Editing a nanobody against a bacterial SAM-dependent methyltransferase

The target is a bacterial SAM-dependent methyltransferase, or possibly one domain of it: MQDTNAWYRENANQFIASTYALNMEALYAQFLPLLPVGGLILDYGCGSGRDSLAFAKAGYEVLAIDPCPEFIAYLENQADQNQIKNLEVRLGSLEEVSEKERFDGVWACASLLHLPKHALTQTLIGLAQHLIKGGVLYASFKKGTFEGGRNGRYFTDMEPGKLENLIHTIQDFELKKIWLTEDIRPERVESWVNLLAIKQST

The starting binder is a nanobody, numbered sequentially along its chain: EVQLQESGGGLVQAGGSLRLSCAASGSLSKYFRAGWYRQAPGKQREVVAVIFGDIITNYVDSVKGRFTISRDNAKNTVYLQMNSLKPEDTAVYYCNVRRRYGSGGEEWGKGTLVTVSS

Computed backbone of the complex, before any changes:
């Protein structure tokens, strides 16, 4: 198994720089309107905190969590520099979220894709337990059929049909939307599979 | 914990202004989130505006640019300035405070009626 956490610790500064260059507004427009005004968001695997800062500045309450201490330190500093008070930053993963903490939305942007398929399923079940009824999950994966190590990280690539089937196995979720986006770089085009799911009311 | 009492409601002509106040019986410093909600007849209570600390705000689209939430922790008071009022703003307005992340410590006021005549 690739040690993905070690990779992020070793490459944090470069990763931070590259992720802040991306324009996320179209994805935010798919997610934020589904939440109540001032709703509570879990940014699961927040990385550089780009999205956490954007959500907090937009007037949502944010809990940002990531296992990489370098990302957590960076985000804490950014929140302080921007006087962001509606953002809490935690080191860790789902075990650091209290059973009583419930969210209007979960944002898992490019963060679940580092899990093997069996762990992915269990993590999705756990995230559903932290959503209120009617709450919204966003998640994204790299498009493809490969699972394993590449370039020092572990990936579970995803196809739309396989993601649809996976979500249907999880009783707590109703699939709302799966769609593709492309991240066009000078050197390459990356395709992403995006998911919106709703925590069942019944 | 604290008790909240709204004031400043009443009858106003369309296009007019009102300022709602929500006075707390004690310190609001531990209540990081404050908000105003409203409930029109026959409808569910909906969020109107929230403020985190005293800087970050969010508003429902129908009131953006017309309403301003603020708070004064020294006076233990939360405010809602409502300008350019419309008949569809008619509702009972409720003040709410809570601690961070929705965990415990949530308190509600008893509400104040705002009626906007056409």
């Amino acid at each position: 198994m690739q040690d993905t956490n070690a990779w992020y610790r070793e490459n944090a500064n470069q990763f931070i720089a590259s992720t802040y260059a991306l324009n996320m507004e179209a994805l935010y427009a798919q997610f934020l309107p589904l939440l109540p005004v001032g709703g509570l968001i879990l940014d699961y695997g927040c990385g550089s905190g780009r999205d956490s800062l954007a959500f907090a500045k937009a007037g949502y309450e944010v809990l940002a969590i990531d296992p990489c201490p370098e990302f957590i330190a960076y985000l804490e500093n950014q929140a302080d520099q921007n006087q962001i008070k509606n953002l809490e930053v935690r080191l860790g993963s789902l075990e650091e979220v209290s059973e009583k903490e419930r969210f209007d939305g979960v944002w898992a942007c490019a963060s679940l894709l580092h899990l093997p398929k069996h762990a992915l399923t269990q993590t999705l079940i756990g995230l559903a337990q932290h959503l209120i009824k009617g709450g919204v999950l966003y998640a994204s994966f790299k498009k493809g059929t490969f699972e394993g190590g590449r370039n020092g990280r572990y990936f579970t690539d995803m196809e739309p049909g396989k993601l649809e089937n996976l979500i249907h196995t999880i009783q707590d979720f109703e699939l709302k939307k799966i769609w593709l986006t492309e991240d066009i770089r000078p050197e390459r085009v990356e395709s992403w599979v995006n998911l919106l799911a709703i925590k069942q009311s019944t | 914990e604290v008790q909240l009492q709204e004031s400043g409601g009443g009858l106003v002509q369309a296009g007019g202004s009102l300022r709602l106040s929500c006075a707390a019986s004690g310190s609001l410093s531990k209540y990081f989130r404050a908000g105003w909600y409203r409930q029109a007849p026959g409808k569910q209570r909906e969020v109107v505006a929230v403020i985190f600390g005293d800087i970050i705000t969010n508003y429902v689209d129908s009131v953006k640019g017309r309403f301003t939430i603020s708070r004064d922790n020294a006076k233990n008071t939360v405010y809602l300035q409502m300008n350019s009022l419309k008949p569809e703003d008619t509702a009972v307005y409720y003040c709410n405070v809570r601690r961070r992340y929705g965990s415990g410590g949530e308190e509600w006021g008893k509400g104040t009626l705002v009626t906007v005549s056409s």

All structures and effects on binding described here are computational predictions, and none has been measured.

The first candidate makes two edits to the starting design, our initial baseline: Asn58→Phe in the binding loop CDR2 and Arg100→Asp in CDR3. The change seems to hurt predicted binding badly. In the baseline, Asn58 rests against target Val37 and Gly59 and hydrogen-bonds to the backbone of target Ala58 and Gly59, while Arg100 hydrogen-bonds to the backbone of target Lys85. The variant cannot be placed reliably on the target, so its contacts are unknown. A phenyl ring cannot replace an amide's hydrogen bonds, and aspartate reverses arginine's charge, so either edit could be responsible. Neither is kept.

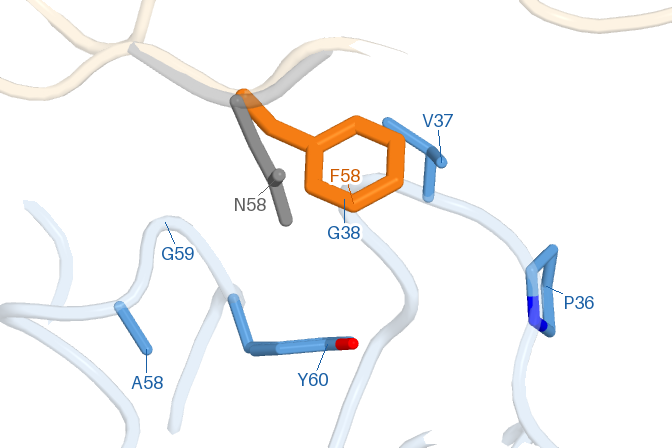
Asn58→Phe is laid onto the earlier design's pose, with the old side chain gray, the new one orange, and target residues including Val37, Ala58 and Gly59 blue. The close-ups each come from a single predicted structure, whose polar contacts are dashed; the text follows the consensus of the predictions, so the two can differ.

The second candidate combines Phe32→Tyr in CDR1 with Thr57→Ile and Tyr59→Arg in CDR2. The binder bearing these edits is predicted to stick to the target far worse than the baseline. Phe32 originally lies against target Lys85 and Asn86, whereas Thr57 only grazes target Ala58 and Gly59, and Tyr59 only grazes target Val37. The edits add a ring hydroxyl, some hydrophobic bulk and a positive charge, but without a trustworthy model of the new complex we cannot tell which matters. The baseline stands.

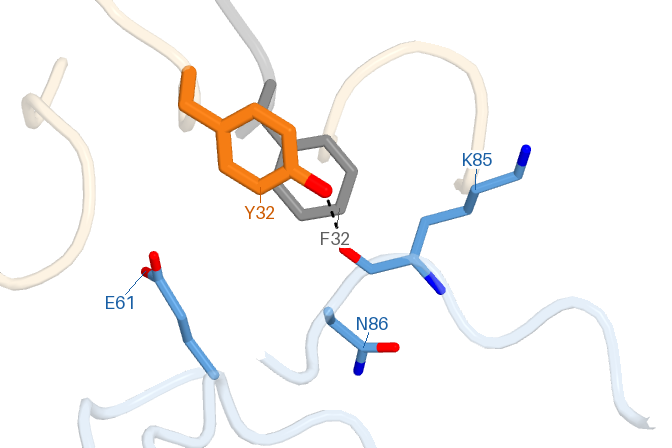
Phe32→Tyr is shown with target Glu61, Lys85 and Asn86.

Next come Arg98→Lys and Arg100→Gly, both in CDR3. Relative to the baseline, predicted binding improves. Lys98 preserves the salt bridge that arginine makes with target Glu61, while Gly100 gives up the hydrogen bond to the backbone of target Lys85. Elsewhere, binder Arg33 gains a salt bridge with target Glu61 and a hydrogen bond to the backbone of target Gly38. Binder Ile56 leaves target Asn86, and binder Tyr101 loses its hydrogen bonds to target Glu61 and Glu88.

Perhaps a slimmer cation and a flexible glycine let the loops settle so that two positive groups meet the same carboxylate, although neither edit can be credited alone. Notice how much changes at unedited residues. Both edits enter the baseline.

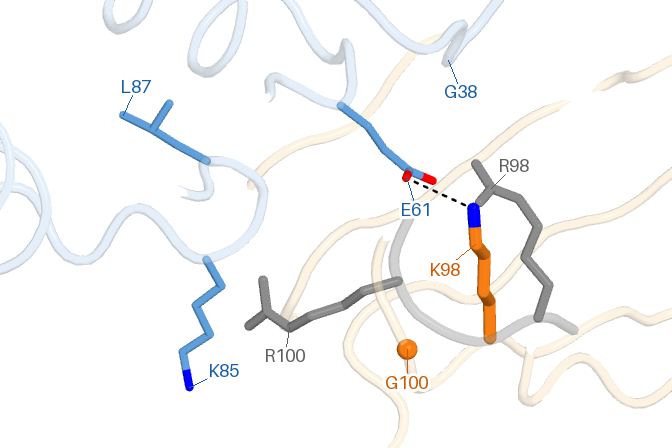
Arg98→Lys and Arg100→Gly are shown with target Gly38, Glu61, Lys85 and Leu87.

The fourth candidate carries only Phe32→Asn in CDR1. Next to the baseline, this variant is predicted to bind far better. The phenyl ring, which in this baseline lies against target Glu61 and Asn86, gives way to a small amide that touches target Lys85. Binder Tyr101 gains a hydrogen bond to target Glu101, and binder Lys98 loses its salt bridge. A compact polar residue plausibly suits these charged and polar neighbours better than a hydrophobic ring, though the contacts do not account for so large a gain. Asn32 is carried forward.

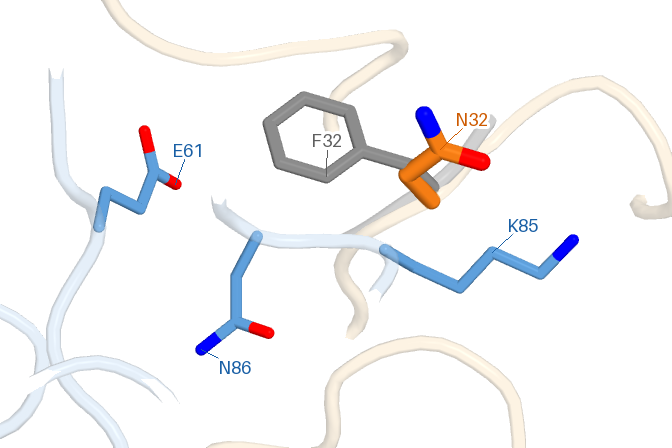
Phe32→Asn is shown with target Glu61, Lys85 and Asn86.

The fifth candidate rewrites a stretch of CDR3 with Tyr101→Val, Gly102→Leu and Ser103→Asp. Compared with the baseline, these edits produce tighter predicted binding. Tyr101 contacts target Leu40, Glu61, Glu88 and Glu101 and hydrogen-bonds to target Arg90 and Glu101. The smaller Val101 forgoes those bonds and nestles against target Glu61, Asn86, Leu87 and Glu88. Where glycine makes no lasting contact, Leu102 reaches target Leu40, Leu63 and Glu101. Binder Lys98 also recovers its salt bridge with target Glu61, and binder Arg33 now presses against that same glutamate.

One reasonable reading is that two aliphatic side chains cover these target strands better than one tyrosine, with leucine shielding two target leucines from water. Position 103 has no stable contact as either serine or aspartate. The individual contributions are unresolved, and all three edits join the baseline.

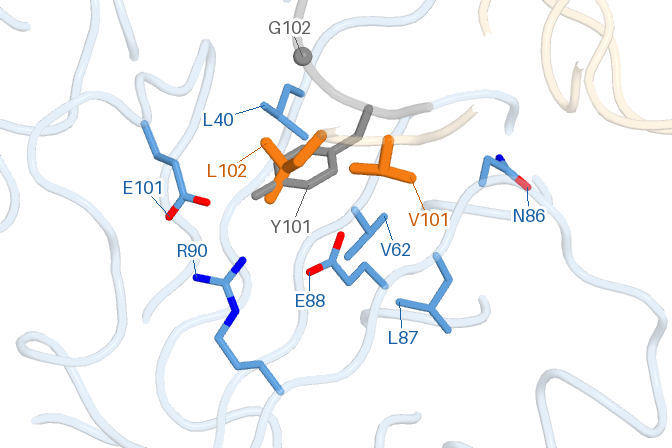
Tyr101→Val and Gly102→Leu are shown with target Leu40, Asn86, Leu87, Glu88, Arg90 and Glu101.

The sixth candidate pairs Phe52→Thr with Thr57→Val in CDR2. The change seems to hurt greatly in the prediction. Phe52 spreads over target Gly59, Glu61 and Asn86, while Thr57 is peripheral, and the variant yields no dependable bound arrangement. Threonine cannot cover as much surface as a flat ring, which makes it the likelier culprit, but the valine may contribute. Both edits are dropped.

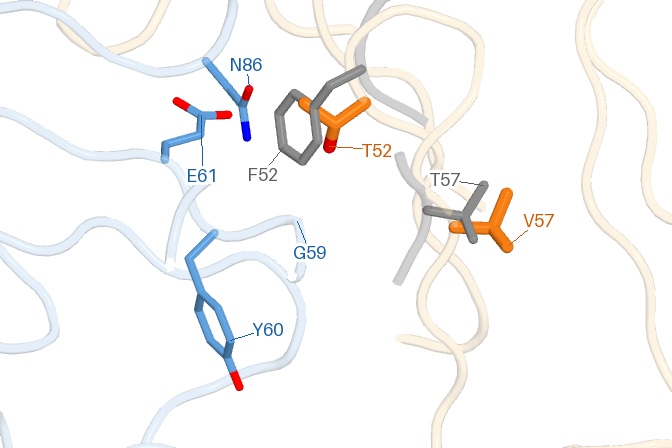
Phe52→Thr and Thr57→Val are shown with target Gly59, Tyr60, Glu61 and Asn86.

The seventh candidate is Ile56→Met in CDR2. Relative to the baseline, computed binding deteriorates. Ile56 now sits against Ala56 and Lys57 on a target helix, and methionine keeps only the lysine contact. Binder Arg33 also loses its close packing with target Glu61. Both side chains are hydrophobic, so shape may be what matters, with branched isoleucine fitting where a longer, more flexible chain does not. Ile56 stays.

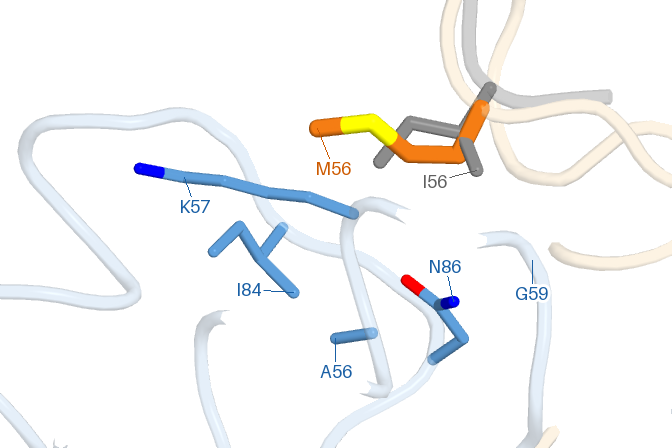
Ile56→Met is shown with target Ala56, Lys57, Gly59, Ile84 and Asn86.

The eighth candidate is Asn32→Ser in CDR1. Next to the baseline, it is predicted to bind about equally well. Serine touches target Lys85 just as asparagine does, which suggests that the amide itself is dispensable. The packing of binder Arg33 against target Glu61 disappears here too, so that loss alone is a poor explanation for a weaker design. The baseline keeps Asn32.

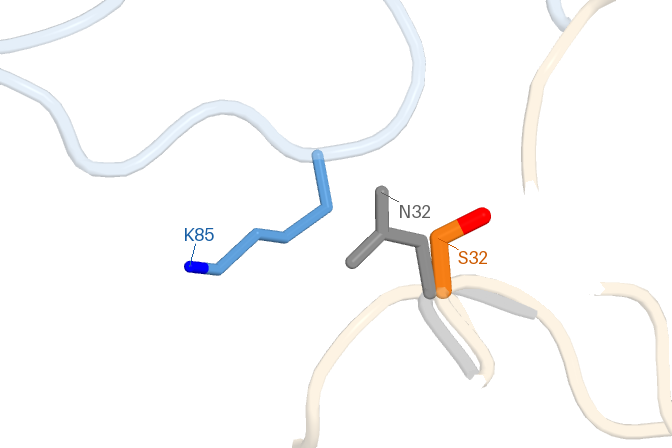
Asn32→Ser is shown with target Lys85.

The ninth candidate is Leu102→Trp in CDR3. Compared with the baseline, it produces looser modelled binding. Tryptophan still meets target Leu40 and Glu101 but trades target Leu63 for Phe103. Binder Val101 slips off target Leu87, and binder Arg33 no longer presses on target Glu61. The broad, rigid indole may disturb the fit of the loop, so a larger hydrophobic surface is no guarantee of improvement. Leu102 is retained.

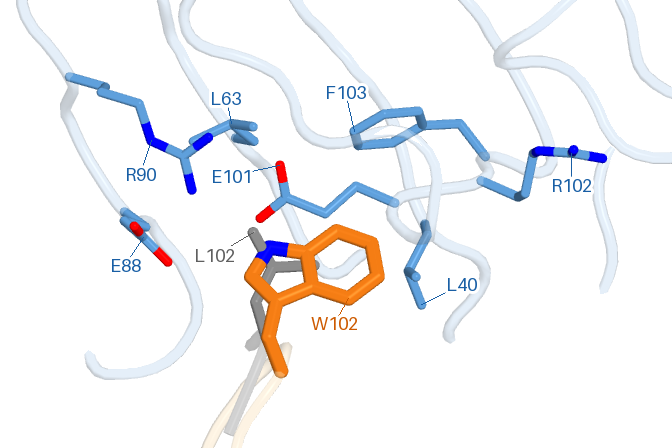
Leu102→Trp is shown with target Leu40, Leu63, Glu101 and Phe103.

The tenth candidate combines Asn32→Asp in CDR1 with Arg99→Lys in CDR3. The change seems to do essentially nothing to predicted binding. Asp32 keeps the contact with target Lys85, and neither residue at binder position 99 engages the target consistently. You might expect aspartate beside lysine to form a salt bridge, but none appears. Unless the edits offset each other, position 32 again accepts another small polar residue. The baseline is unchanged.

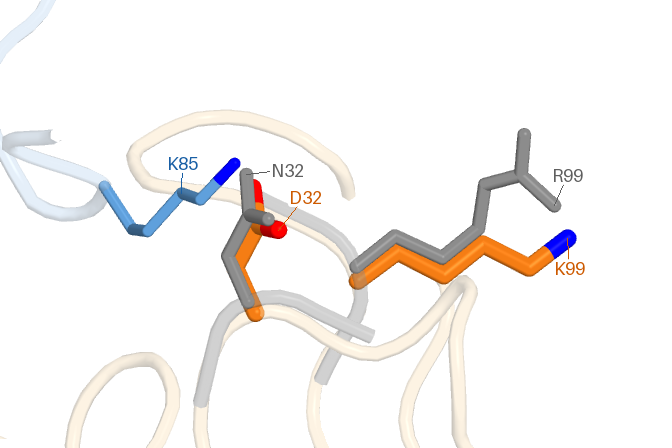
Asn32→Asp and Arg99→Lys are shown with target Lys85.

The eleventh candidate introduces Gly53→Tyr and Ile56→Trp in CDR2. The binder bearing them is expected to stick far worse than the baseline. Gly53 just brushes target Lys85, and Ile56 lies against target Ala56 and Lys57. After the edits, the binder's position is too uncertain to read contacts from. Two large rings may crowd the interface, or the loop may need glycine's backbone freedom. Neither edit is adopted.

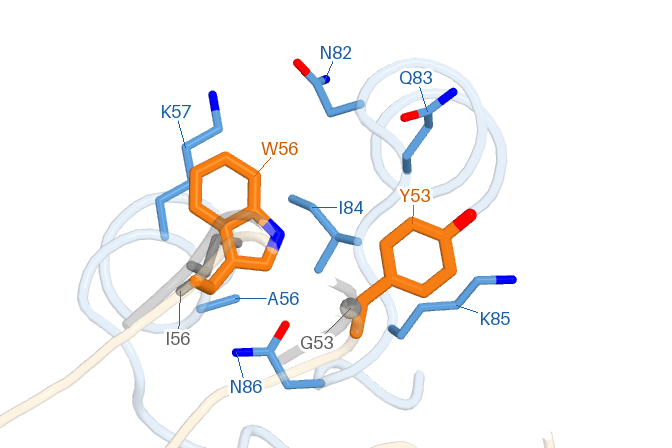
Gly53→Tyr and Ile56→Trp are shown with target Ala56, Lys57, Ile84, Lys85 and Asn86.

The twelfth candidate has Ile56→Val and Tyr59→Leu in CDR2, plus Leu102→Ile in CDR3. Relative to the baseline, predicted binding deteriorates sharply. Val56 keeps target Lys57 but loses target Ala56, and Leu59 skims target Val37 much as tyrosine does. Ile102 retains target Glu101 but loses target Leu40 and Leu63. Shortening one side chain and moving a branch on another look conservative, yet both sites lose hydrophobic contacts, which probably contributes to the combined result. All three edits are discarded.

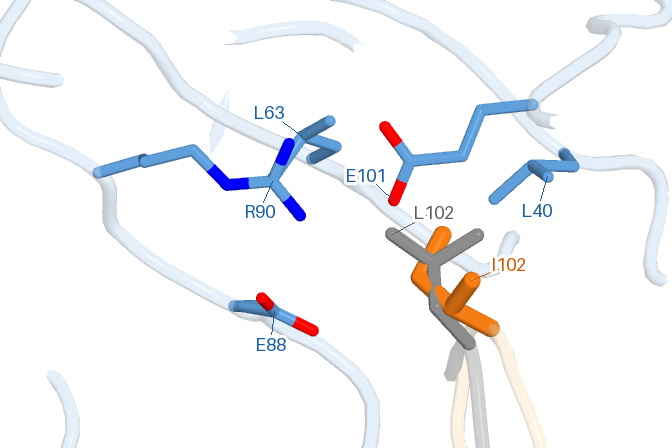
Leu102→Ile is shown with target Leu40, Leu63, Glu88, Arg90 and Glu101.

The thirteenth candidate is Leu102→Asp alone. Next to the baseline, this CDR3 variant is predicted to bind worse. Aspartate gives up leucine's contacts with target Leu40, Leu63 and Glu101 and only grazes target Glu88, while binder Arg33 loses its packing against target Glu61. A carboxylate is presumably a poor partner for leucines flanked by glutamates, since it is costly to remove from water and faces like charges. The baseline keeps leucine.

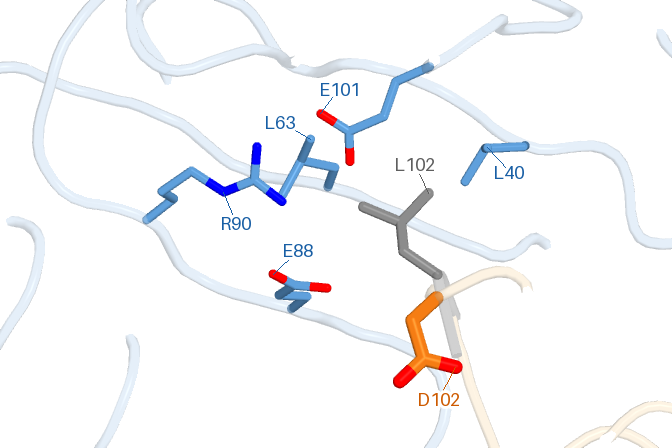
Leu102→Asp is shown with target Leu40, Leu63, Glu88, Arg90 and Glu101.

The fourteenth candidate is Asn58→Leu in CDR2. Compared with the baseline, it produces much looser predicted binding. Asn58 lies against target Val37 and Gly59 and hydrogen-bonds to that glycine's backbone, whereas the leucine variant finds no credible placement. Leucine is similar in size but has no polar group, so the backbone hydrogen bond is a likely anchor. This also fits the first candidate, which includes phenylalanine here. Asn58 stays.

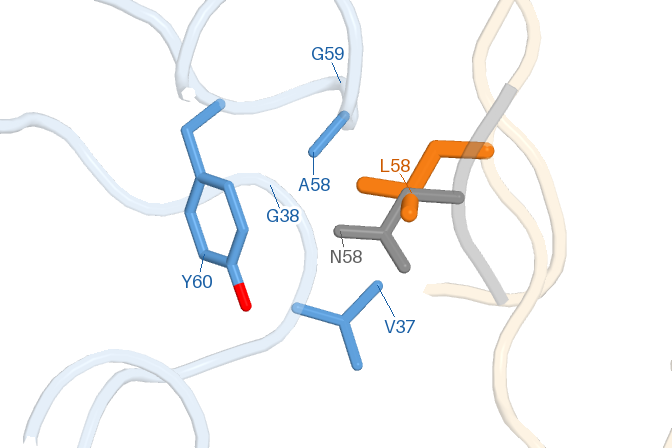
Asn58→Leu is shown with target Val37, Gly38, Ala58, Gly59 and Tyr60.

The fifteenth candidate pairs Gly100→Tyr with Leu102→Asn in CDR3. The change seems to hurt computed binding severely. Position 100 merely swaps a glancing contact with target Glu61 for one with target Glu88. Asn102 keeps target Glu101 but loses target Leu40 and Leu63, and binder Val101 shifts from target Asn86 and Leu87 to Leu40. Binder Arg33 loses packing against target Glu61, although binder Asn32 gains a hydrogen bond to the backbone of target Lys85. Lost hydrophobic contact and a less flexible loop could both contribute. Neither edit is kept.

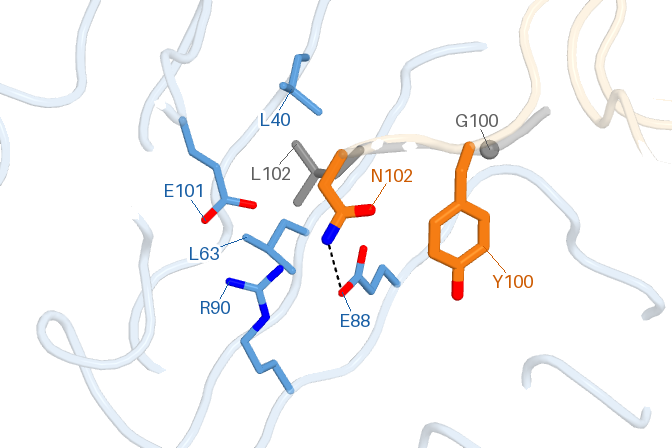
Gly100→Tyr and Leu102→Asn are shown with target Leu40, Leu63, Glu88, Arg90 and Glu101.

The best design overall is therefore the fifth candidate, which carries Phe32→Asn, Arg98→Lys, Arg100→Gly, Tyr101→Val, Gly102→Leu and Ser103→Asp. Its interface is modelled with confidence, and it is predicted to bind far better than the starting nanobody.

Its sequence is: EVQLQESGGGLVQAGGSLRLSCAASGSLSKYNRAGWYRQAPGKQREVVAVIFGDIITNYVDSVKGRFTISRDNAKNTVYLQMNSLKPEDTAVYYCNVKRGVLDGGEEWGKGTLVTVSS

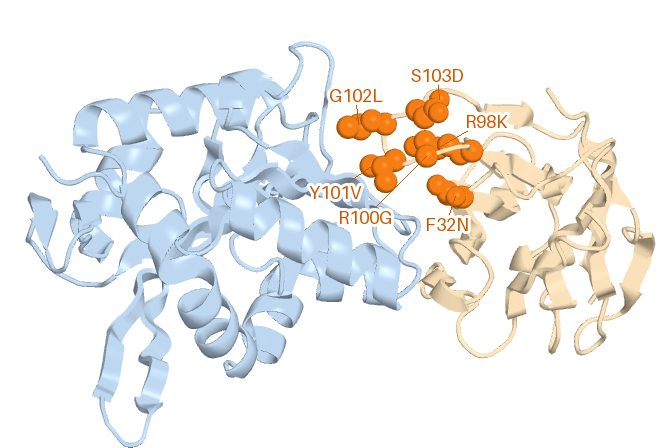
The whole final complex is shown with the target pale blue, the binder pale orange, and side chains that differ from the start as orange spheres.

For this target, the predictions favor a binder that meets target Glu61 with positive charges, here Arg33 and Lys98, and offers hydrogen bonds to the target backbone, from Arg33 to Gly38 and from Asn58 to Gly59. Around these they favor well-fitted hydrophobic side chains: framework Val47 on target Val37, Phe52 across target Gly59, Glu61 and Asn86, Ile56 against the helix, Val101 beside target Leu87, and Leu102 on target Leu40 and Leu63. Binder position 32 does best small and polar, and glycine is compatible with the preferred fit at 100.

In the binder, the predictions argue against a hydrophobic residue at 58, phenylalanine at 32, methionine at 56, and tryptophan or aspartate at 102. Evidence from combined edits also cautions against removing the ring at 52, adding large rings at 53 and 56, or using any residue at 102 that fails to reach both target leucines.